# A nanobody against a DUF3168 domain-containing protein, swap by swap

We start with a nanobody that lies across helices and an adjoining strand of its target, a DUF3168 domain-containing protein, touching it with all three CDR loops and part of the framework. Nothing here comes from a measurement: the structures and the outcomes are all computed predictions.

Here is the target: MKIGAAALQKALFEALKNDGELIETLGGERVYDHVPARTPFPYVTLGETMCRDWSTASEEGGEHFLNIQIWARESGRKRVLDIAAKIAMRLDEKPVEIEGHRLVNLMLTEVLARNTDGLGSYLGTMRYRAVTEPA

And here is the starting binder: QVQLQESGGGLVQAGGSLRLSCAASGSIAGVKMMTWYRQAPGKQREWVATMFSSGIILYASSVEGRFTLSRDNAKNTVYLQMNSLKPEDTAVYYCNLLRGGVHYWGQGTQVTVSS

Modelled complex:
């Protein structure tokens, strides 16, 4: 039985890819599972998901730890922070609908921004903890 | 129903400090997001900082390192400590809380930074 990891990742991908404010900030629908070659900056990727059983005696559930990465150049720290805020606000403001599951909790637990080239290029990392139950 | 009242604005010299308060009429313990925005005359409203329910705080790059967002649950109040103020920080500052899918807004407090 799947704990909903694939369904959650699909739901997050759809929520972010279809968010108008995020699309405008990115300059297009630049949210990827698998990044195409020569993808222009900025863009967002959904990283690896670690999932484990979060069942109680009375309810089945899944606990998920997932990353969202933000890739930016040219004023990259500003762009990373702006994009991170829009992602975090979107995921908290509106429901994330998951096929076959109920999202019990989605919590932003960490945001890091790292200069990757010593110039203006930045990688932002947003870590989330999610809890799901079968619907 | 949550009502918000901002205070602590005023006139300050560049390089100075102010502490804004956003007092809520009810408990803020369950608030999902606590955000400050600002709006200068003739400009669009600008995001300043947000605290999420996890305690993570994000700042706009223009204020990072100078502004600090905090809260006091016992007083149902959100604070914005503003240090090293610049004339470009001049704006009306608005507090926003997200609770139960609803955004609650204060009326704003004026901050004016003279050179």
């Amino acid at each position: 039985m799947k704990i909903g990891a694939a369904a959650l990742q699909k739901a997050l991908f759809e929520a972010l890819k279809n968010d108008g404010e995020l699309i405008e900030t990115l300059g297009g629908e630049r949210v990827y599972d698998h990044v195409p070659a020569r993808t222009p900056f900025p863009y967002v990727t959904l990283g690896e998901t670690m999932c484990r059983d979060w069942s109680t005696a009375s309810e089945e559930g899944g606990e998920h730890f997932l990353n969202i990465q933000i890739w930016a150049r040219e004023s990259g720290r500003k762009r990373v922070l702006d994009i991170a805020a829009k992602i975090a606000m979107r995921l908290d403001e509106k429901p994330v609908e998951i096929e076959g599951h109920r999202l019990v909790n989605l919590m932003l637990t960490e945001v890091l921004a790292r200069n990757t080239d010593g110039l203006g290029s930045y990688l932002g990392t947003m870590r989330y903890r999610a809890v799901t139950e079968p619907a | 129903q949550v009502q918000l009242q901002e205070s602590g604005g005023g006139l300050v010299q560049a390089g100075g400090s102010l502490r804004l308060s956003c007092a809520a009429s009810g408990s803020i313990a369950g608030v999902k997001m606590m955000t400050w925005y600002r709006q200068a005359p003739g400009k669009q409203r600008e995001w300043v900082a947000t605290m999420f329910s996890s305690g993570i705080i994000l700042y706009a790059s223009s204020v990072e390192g100078r502004f600090t967002l905090s809260r006091d649950n016992a007083k149902n109040t959100v604070y914005l400590q503003m240090n090293s103020l610049k004339p470009e920080d001049t704006a009306v500052y608005y507090c926003n809380l997200l609770r139960g899918g609803v955004h609650y807004w204060g009326q704003g407090t004026q901050v004016t930074v003279s050179s």

Numbering runs sequentially along each chain and follows no antibody scheme. The binder's CDR2 places Phe52, Ser54, Ile56 and Leu58 along the target strand from Met107 to Val111 and the helix beside it. In CDR1 and CDR3, Lys32, Met33 and His103 gather around target Met89, Asp92 and Glu93. From the framework, Trp47 rests on target Ala85 and Met89, Ser61 meets target Lys78, and Glu64 forms a salt bridge with target Arg77.

## F52L

Binder Phe52 sits against target Ala88 and Leu108, between helix and strand. F52L, placed in the starting design, shifts predicted binding very unfavorably, so we keep phenylalanine. The mutant has no reliable pose to inspect, but leucine may be too small to span what the ring covers.

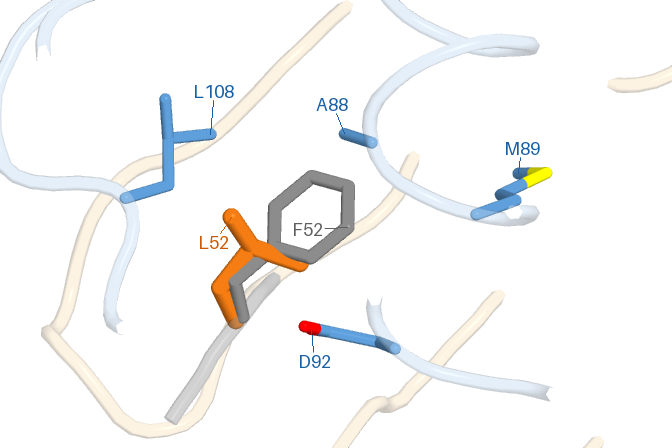
F52L laid onto the earlier pose, with the old side chain gray, the new one orange, and target Ala88, Met89, Asp92 and Leu108 blue. In every panel, a dashed line is a polar contact in that particular model; the text counts only contacts that most of the models share.

## I56F

Now look at I56F, where the binder's isoleucine lies on target Leu108 and Thr109. The predicted call is sharply reduced binding. No convincing complex emerges, and I suspect a rigid ring is hard to accommodate against this strand.

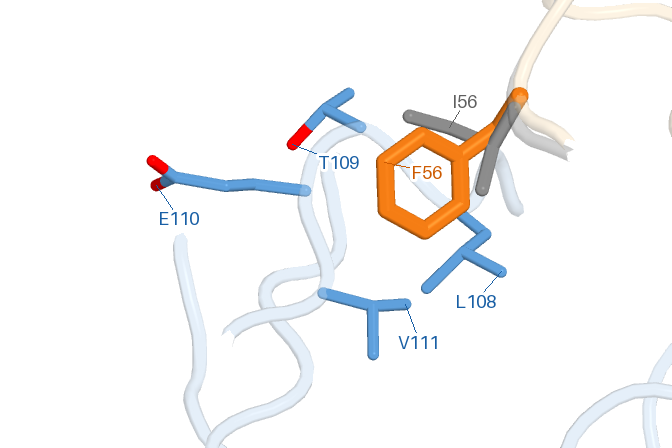
I56F laid onto the earlier pose, beside target Leu108 through Val111.

## L98F

In CDR3, L98F replaces a leucine that only grazes target Asp92 and Glu93. The prediction is that it strengthens binding, and this mutant becomes the best design so far. Phe98 settles against target Glu93, which binder Met33 now reaches too. The larger side chain probably closes a gap that leucine leaves open.

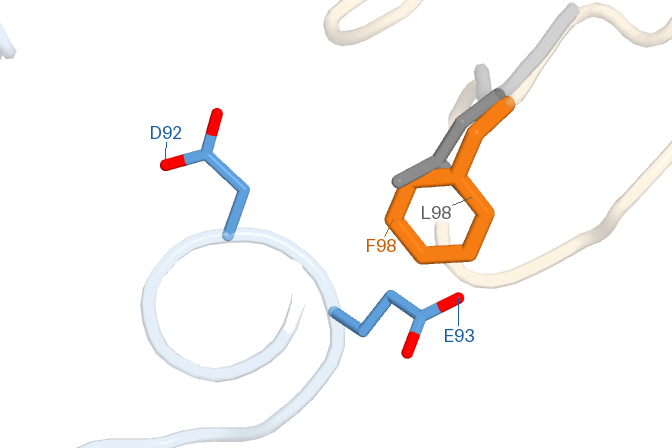
L98F beside target Asp92 and Glu93.

## I56V

I56V trims one carbon from the binder side chain on target Leu108 and Thr109. Swap it in, and the nanobody is predicted to bind about like the best design so far, so the swap is not carried forward here. Valine touches the same residues, suggesting that the extra carbon adds little.

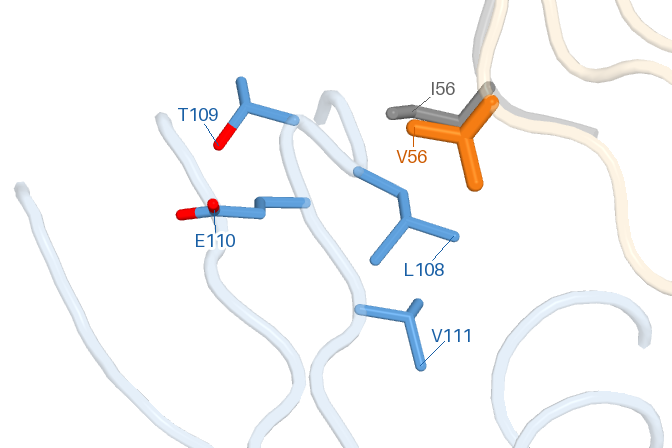
I56V beside target Leu108, Thr109, Glu110 and Val111.

## S54F

Binder Ser54 touches target Met107 and hydrogen-bonds to the backbone of target Leu108. The S54F mutant is expected to bind far less strongly, and we set it aside. Its placement is uncertain. Phenylalanine removes the hydroxyl and adds bulk close to the strand, and either could be the cause.

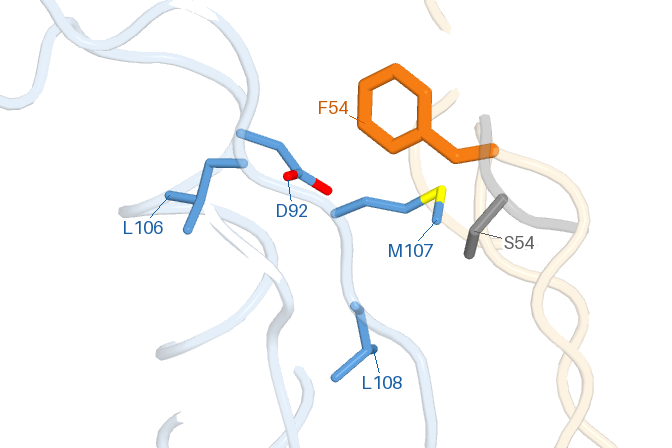
S54F with target Asp92, Leu106, Met107 and Leu108.

## S54T

S54T adds a methyl group to that same serine, the partner of target Met107 and the Leu108 backbone. Predicted affinity, with the best design so far as reference, decreases steeply. Again there is no dependable pose. Since threonine keeps a hydroxyl, I infer that this spot also demands serine's small size or its particular geometry.

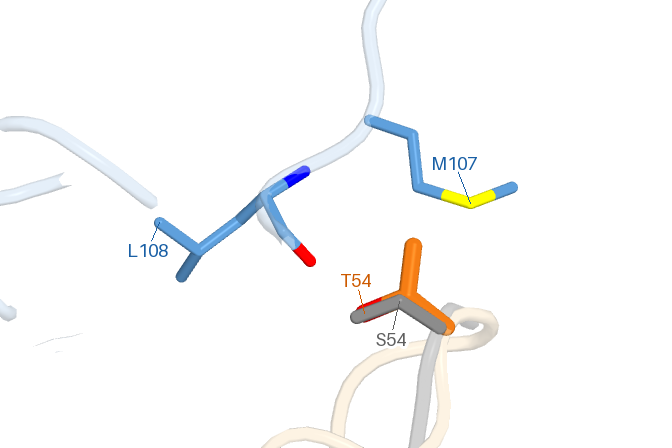
S54T laid onto the earlier pose, next to target Met107 and Leu108.

## M33R

Over in CDR1, Met33 lies against target Met89, Asp92 and Glu93. Placed in the best design so far, M33R shifts modelled binding strongly for the worse. Arginine keeps target Asp92 and forms a salt bridge with Glu93, but leaves Met89. Binder Thr50 also loses target Met89, and binder His103 loses target Glu93. Pairing charges apparently fails to repay the lost packing.

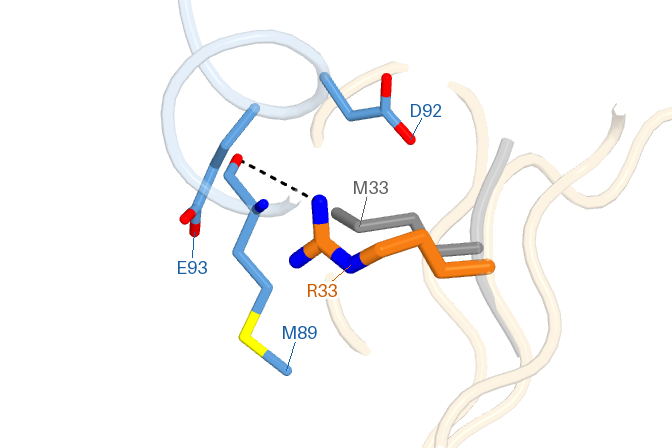
M33R with target Met89, Asp92 and Glu93.

## S54K+Y59N

Next comes S54K+Y59N, changing the binder serine bonded to target Leu108 and a tyrosine that just brushes target Leu81. The computed verdict is greatly reduced binding. Lys54 still touches target Met107 but lacks the backbone hydrogen bond, while Asn59 makes no lasting contact. Binder Thr50 and Phe52 lose target Met89 and Leu108, respectively. Losing serine would fit the earlier results, though we cannot separate the two swaps.

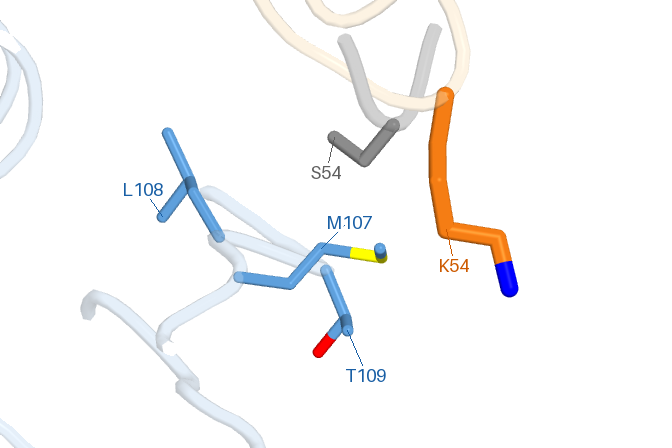
S54K beside target Met107, Leu108 and Thr109.

## Y59I+F98S

Binder Tyr59 skims target Leu81, and binder Phe98 leans on target Glu93. Swap in Y59I+F98S, and we end up with a much weaker predicted binder, so both originals stay. The mutant finds no trustworthy pose. Removing the ring at 98 is a plausible cause, but the change at 59 may matter too.

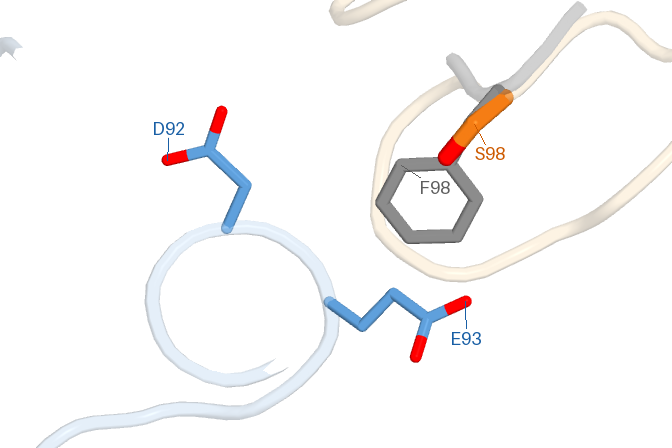
F98S laid onto the earlier pose, near target Asp92 and Glu93.

## M33Y

We return to binder Met33, resting on target Met89, Asp92 and Glu93. The M33Y mutant is predicted to bind more strongly, and the swap joins L98F in the best design so far.

Tyrosine keeps those neighbors and adds a hydrogen bond to target Glu93. Binder Trp47 trades target Met89 for Leu81 and Asp82, binder Lys32 loses a hydrogen bond to the backbone of target Asp92, and binder His103 leaves target Glu93. Tyrosine likely suits this mixed patch by offering a ring to the methionine and a hydroxyl to the acid.

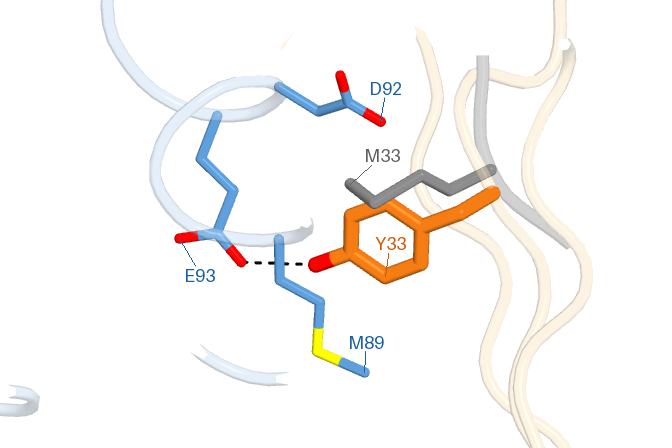
M33Y with target Met89, Asp92 and Glu93.

## L58F

Binder Leu58 nestles against target Ala84, Ala85 and Val111. Following L58F, computed affinity falls far below that of the best design so far. The ring keeps those contacts and adds target Leu108, and binder Phe52 gains target Asp92, but binder Trp47 comes off target Leu81 and Asp82. The added bulk may be levering the framework away from the helix.

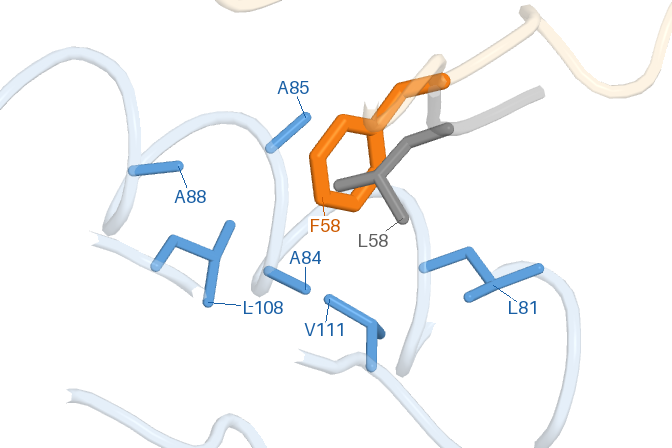
L58F among target Leu81, Ala84, Ala85, Ala88, Leu108 and Val111.

## F98T

F98T exchanges the binder ring on target Glu93 for a small polar side chain. In the best design so far, it moves predicted binding heavily in the unfavorable direction. Thr98 has no steady partner, binder Tyr33 loses its hydrogen bond to target Glu93, and binder Ser54 slips off target Met107. The ring may therefore support contacts beyond its own.

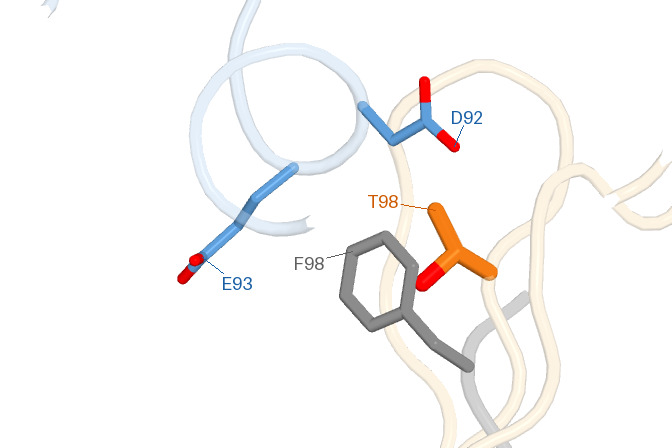
F98T near target Asp92 and Glu93.

## Y33L

Consider Y33L, replacing the binder tyrosine that covers target Met89, Asp92 and Glu93 and hydrogen-bonds to the last. The predicted call is reduced binding, so tyrosine stays. Leucine touches both acids but loses the hydrogen bond and target Met89, which binder Thr50 also leaves. Binder Trp47 returns from target Leu81 and Asp82 to Met89, while binder Lys32 and Ile56 pick up target Asp92 and Glu110, respectively. Leucine seems to lack the reach and polar tip that this patch rewards.

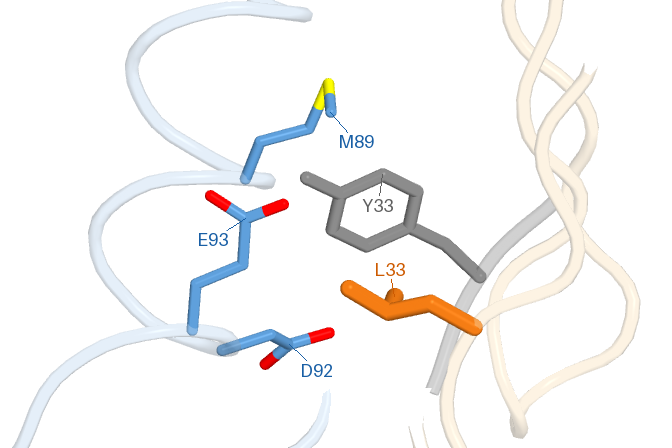
Y33L with target Met89, Asp92 and Glu93.

## F98R

F98R puts a positive charge where the binder's ring meets target Glu93. The expectation from the computation is that it weakens binding severely. Arginine forms salt bridges with target Asp19, Glu21 and Glu93 and touches Met89, and binder Ser53 gains hydrogen bonding to target Asp92. However, binder Tyr33 loses its bond to target Glu93, and binder Thr50 and Phe52 leave target Met89, with Phe52 picking up target Ala85. Arginine perhaps competes with the tyrosine and unsettles the surrounding packing.

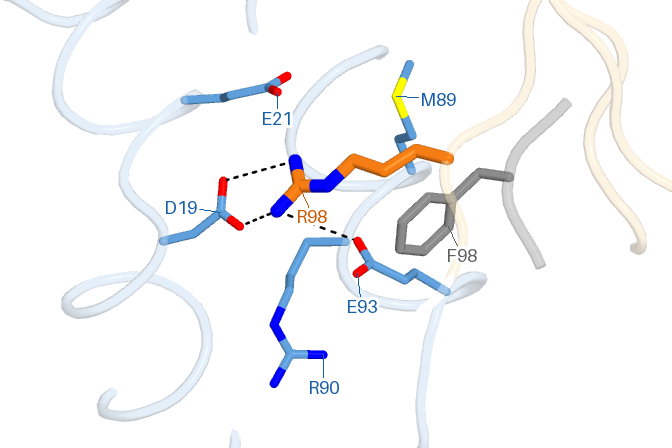
F98R with the old binder laid onto the new pose, among target Asp19, Glu21, Met89, Arg90 and Glu93.

## T50S+F52I

In CDR2, Thr50 touches target Met89, and Phe52 touches target Ala88 and Met89. Make the swaps T50S+F52I, and the modelled nanobody ends up a far weaker binder. No clear pose results. Both side chains shrink, which probably leaves the helix poorly covered. That echoes F52L, although neither swap is isolated here.

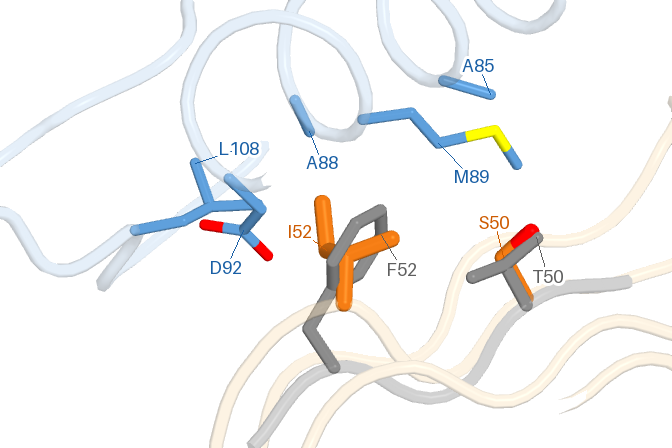
T50S+F52I laid onto the earlier pose, with target Ala85, Ala88, Met89, Asp92 and Leu108.

## I56Y

Binder Ile56 still lies on target Leu108 and Thr109. The I56Y mutant is expected to bind less strongly, and we leave it behind. Tyrosine keeps those contacts, extends to target Glu110 and Val111, and hydrogen-bonds to the Val111 backbone. These gains do not explain the decline, though as with phenylalanine, a ring may fit awkwardly here.

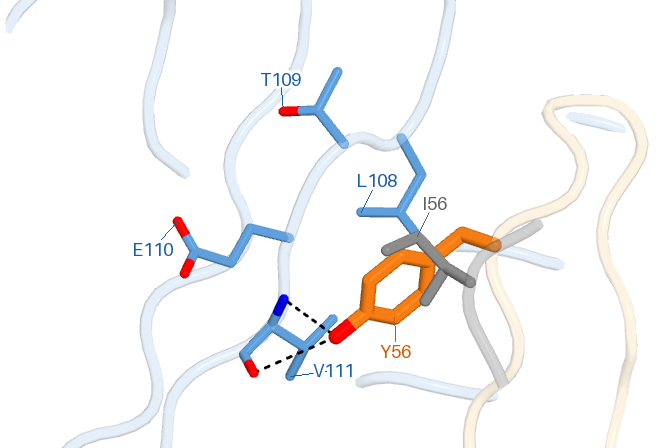
I56Y along target Leu108 through Val111.

## I56V+R99L

I56V+R99L shortens the binder isoleucine on target Leu108 and Thr109 and replaces a CDR3 arginine that has no stable target contact. Predicted affinity increases over the best design so far, and both swaps are carried forward.

Val56 keeps the same partners, Leu99 makes no stable contact either, and binder Thr50 loses target Met89, so the contacts don't account for the gain. I56V alone changes little in an earlier design, which hints at an indirect effect of R99L, but that swap is never tested by itself.

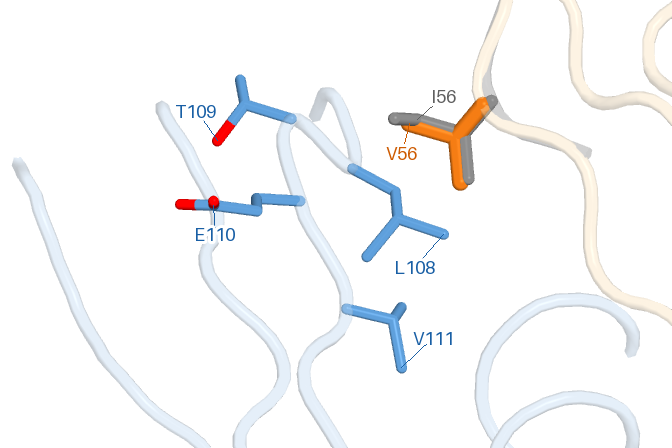
I56V against target Leu108, Thr109, Glu110 and Val111.

## Y33K

Binder Tyr33 covers target Met89, Asp92 and Glu93, with its hydrogen bond to Glu93 intact. Y33K, placed in the best design so far, shifts predicted binding sharply downward, and tyrosine stays. The mutant cannot be placed with any certainty. As with arginine, a flexible positive side chain seems a poor substitute for packing, even beside acids.

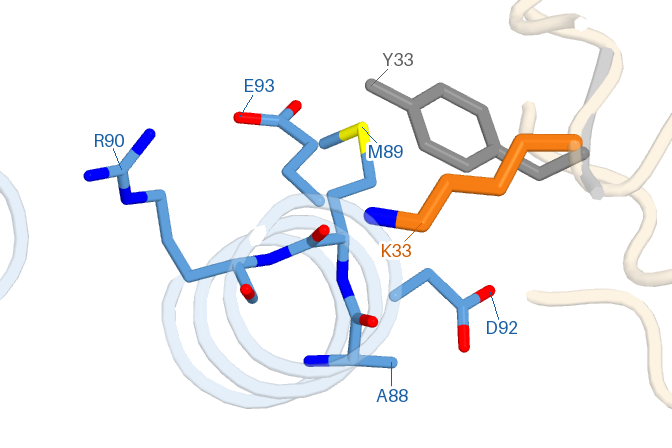
Y33K laid onto the earlier pose, with target Ala88, Met89, Arg90, Asp92 and Glu93.

## M33Y+I56V+L98F+R99L

The best design overall carries these four swaps. It is predicted to bind far better than the starting nanobody, and its modelled interface is well defined.

Its sequence is: QVQLQESGGGLVQAGGSLRLSCAASGSIAGVKYMTWYRQAPGKQREWVATMFSSGVILYASSVEGRFTLSRDNAKNTVYLQMNSLKPEDTAVYYCNLFLGGVHYWGQGTQVTVSS

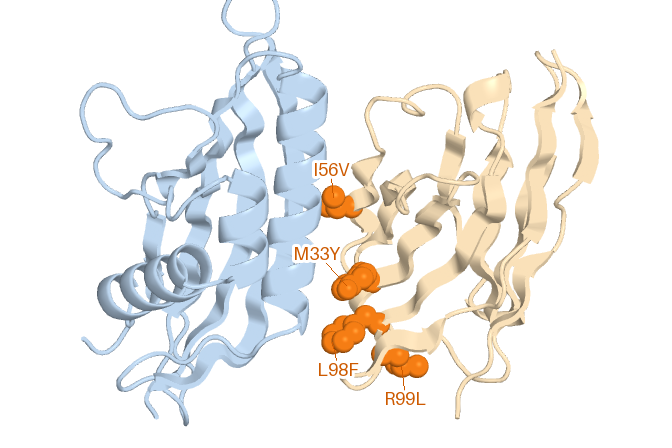
The whole final complex, with the target pale blue, the binder pale orange, and the side chains of M33Y+I56V+L98F+R99L as orange spheres.

So what does this target want? Around target Met89, Asp92 and Glu93, the predictions favor aromatic side chains: a tyrosine at binder position 33 that both packs and hydrogen-bonds, and a phenylalanine at 98. They disfavor smaller side chains and positive charges at either position, even when salt bridges form.

Along the strand and its neighboring helix, they favor a closely sized CDR2: phenylalanine at 52, serine at 54 for the backbone of target Leu108, compact valine or isoleucine at 56, and leucine at 58. Binder Trp47, Ser61 and Glu64 complete the interface but are never varied, and leucine at 99 is supported only alongside valine at 56. Going by these predictions, avoid shrinking 52, enlarging 54, or putting rings at 56 or 58, even where they touch more of the target.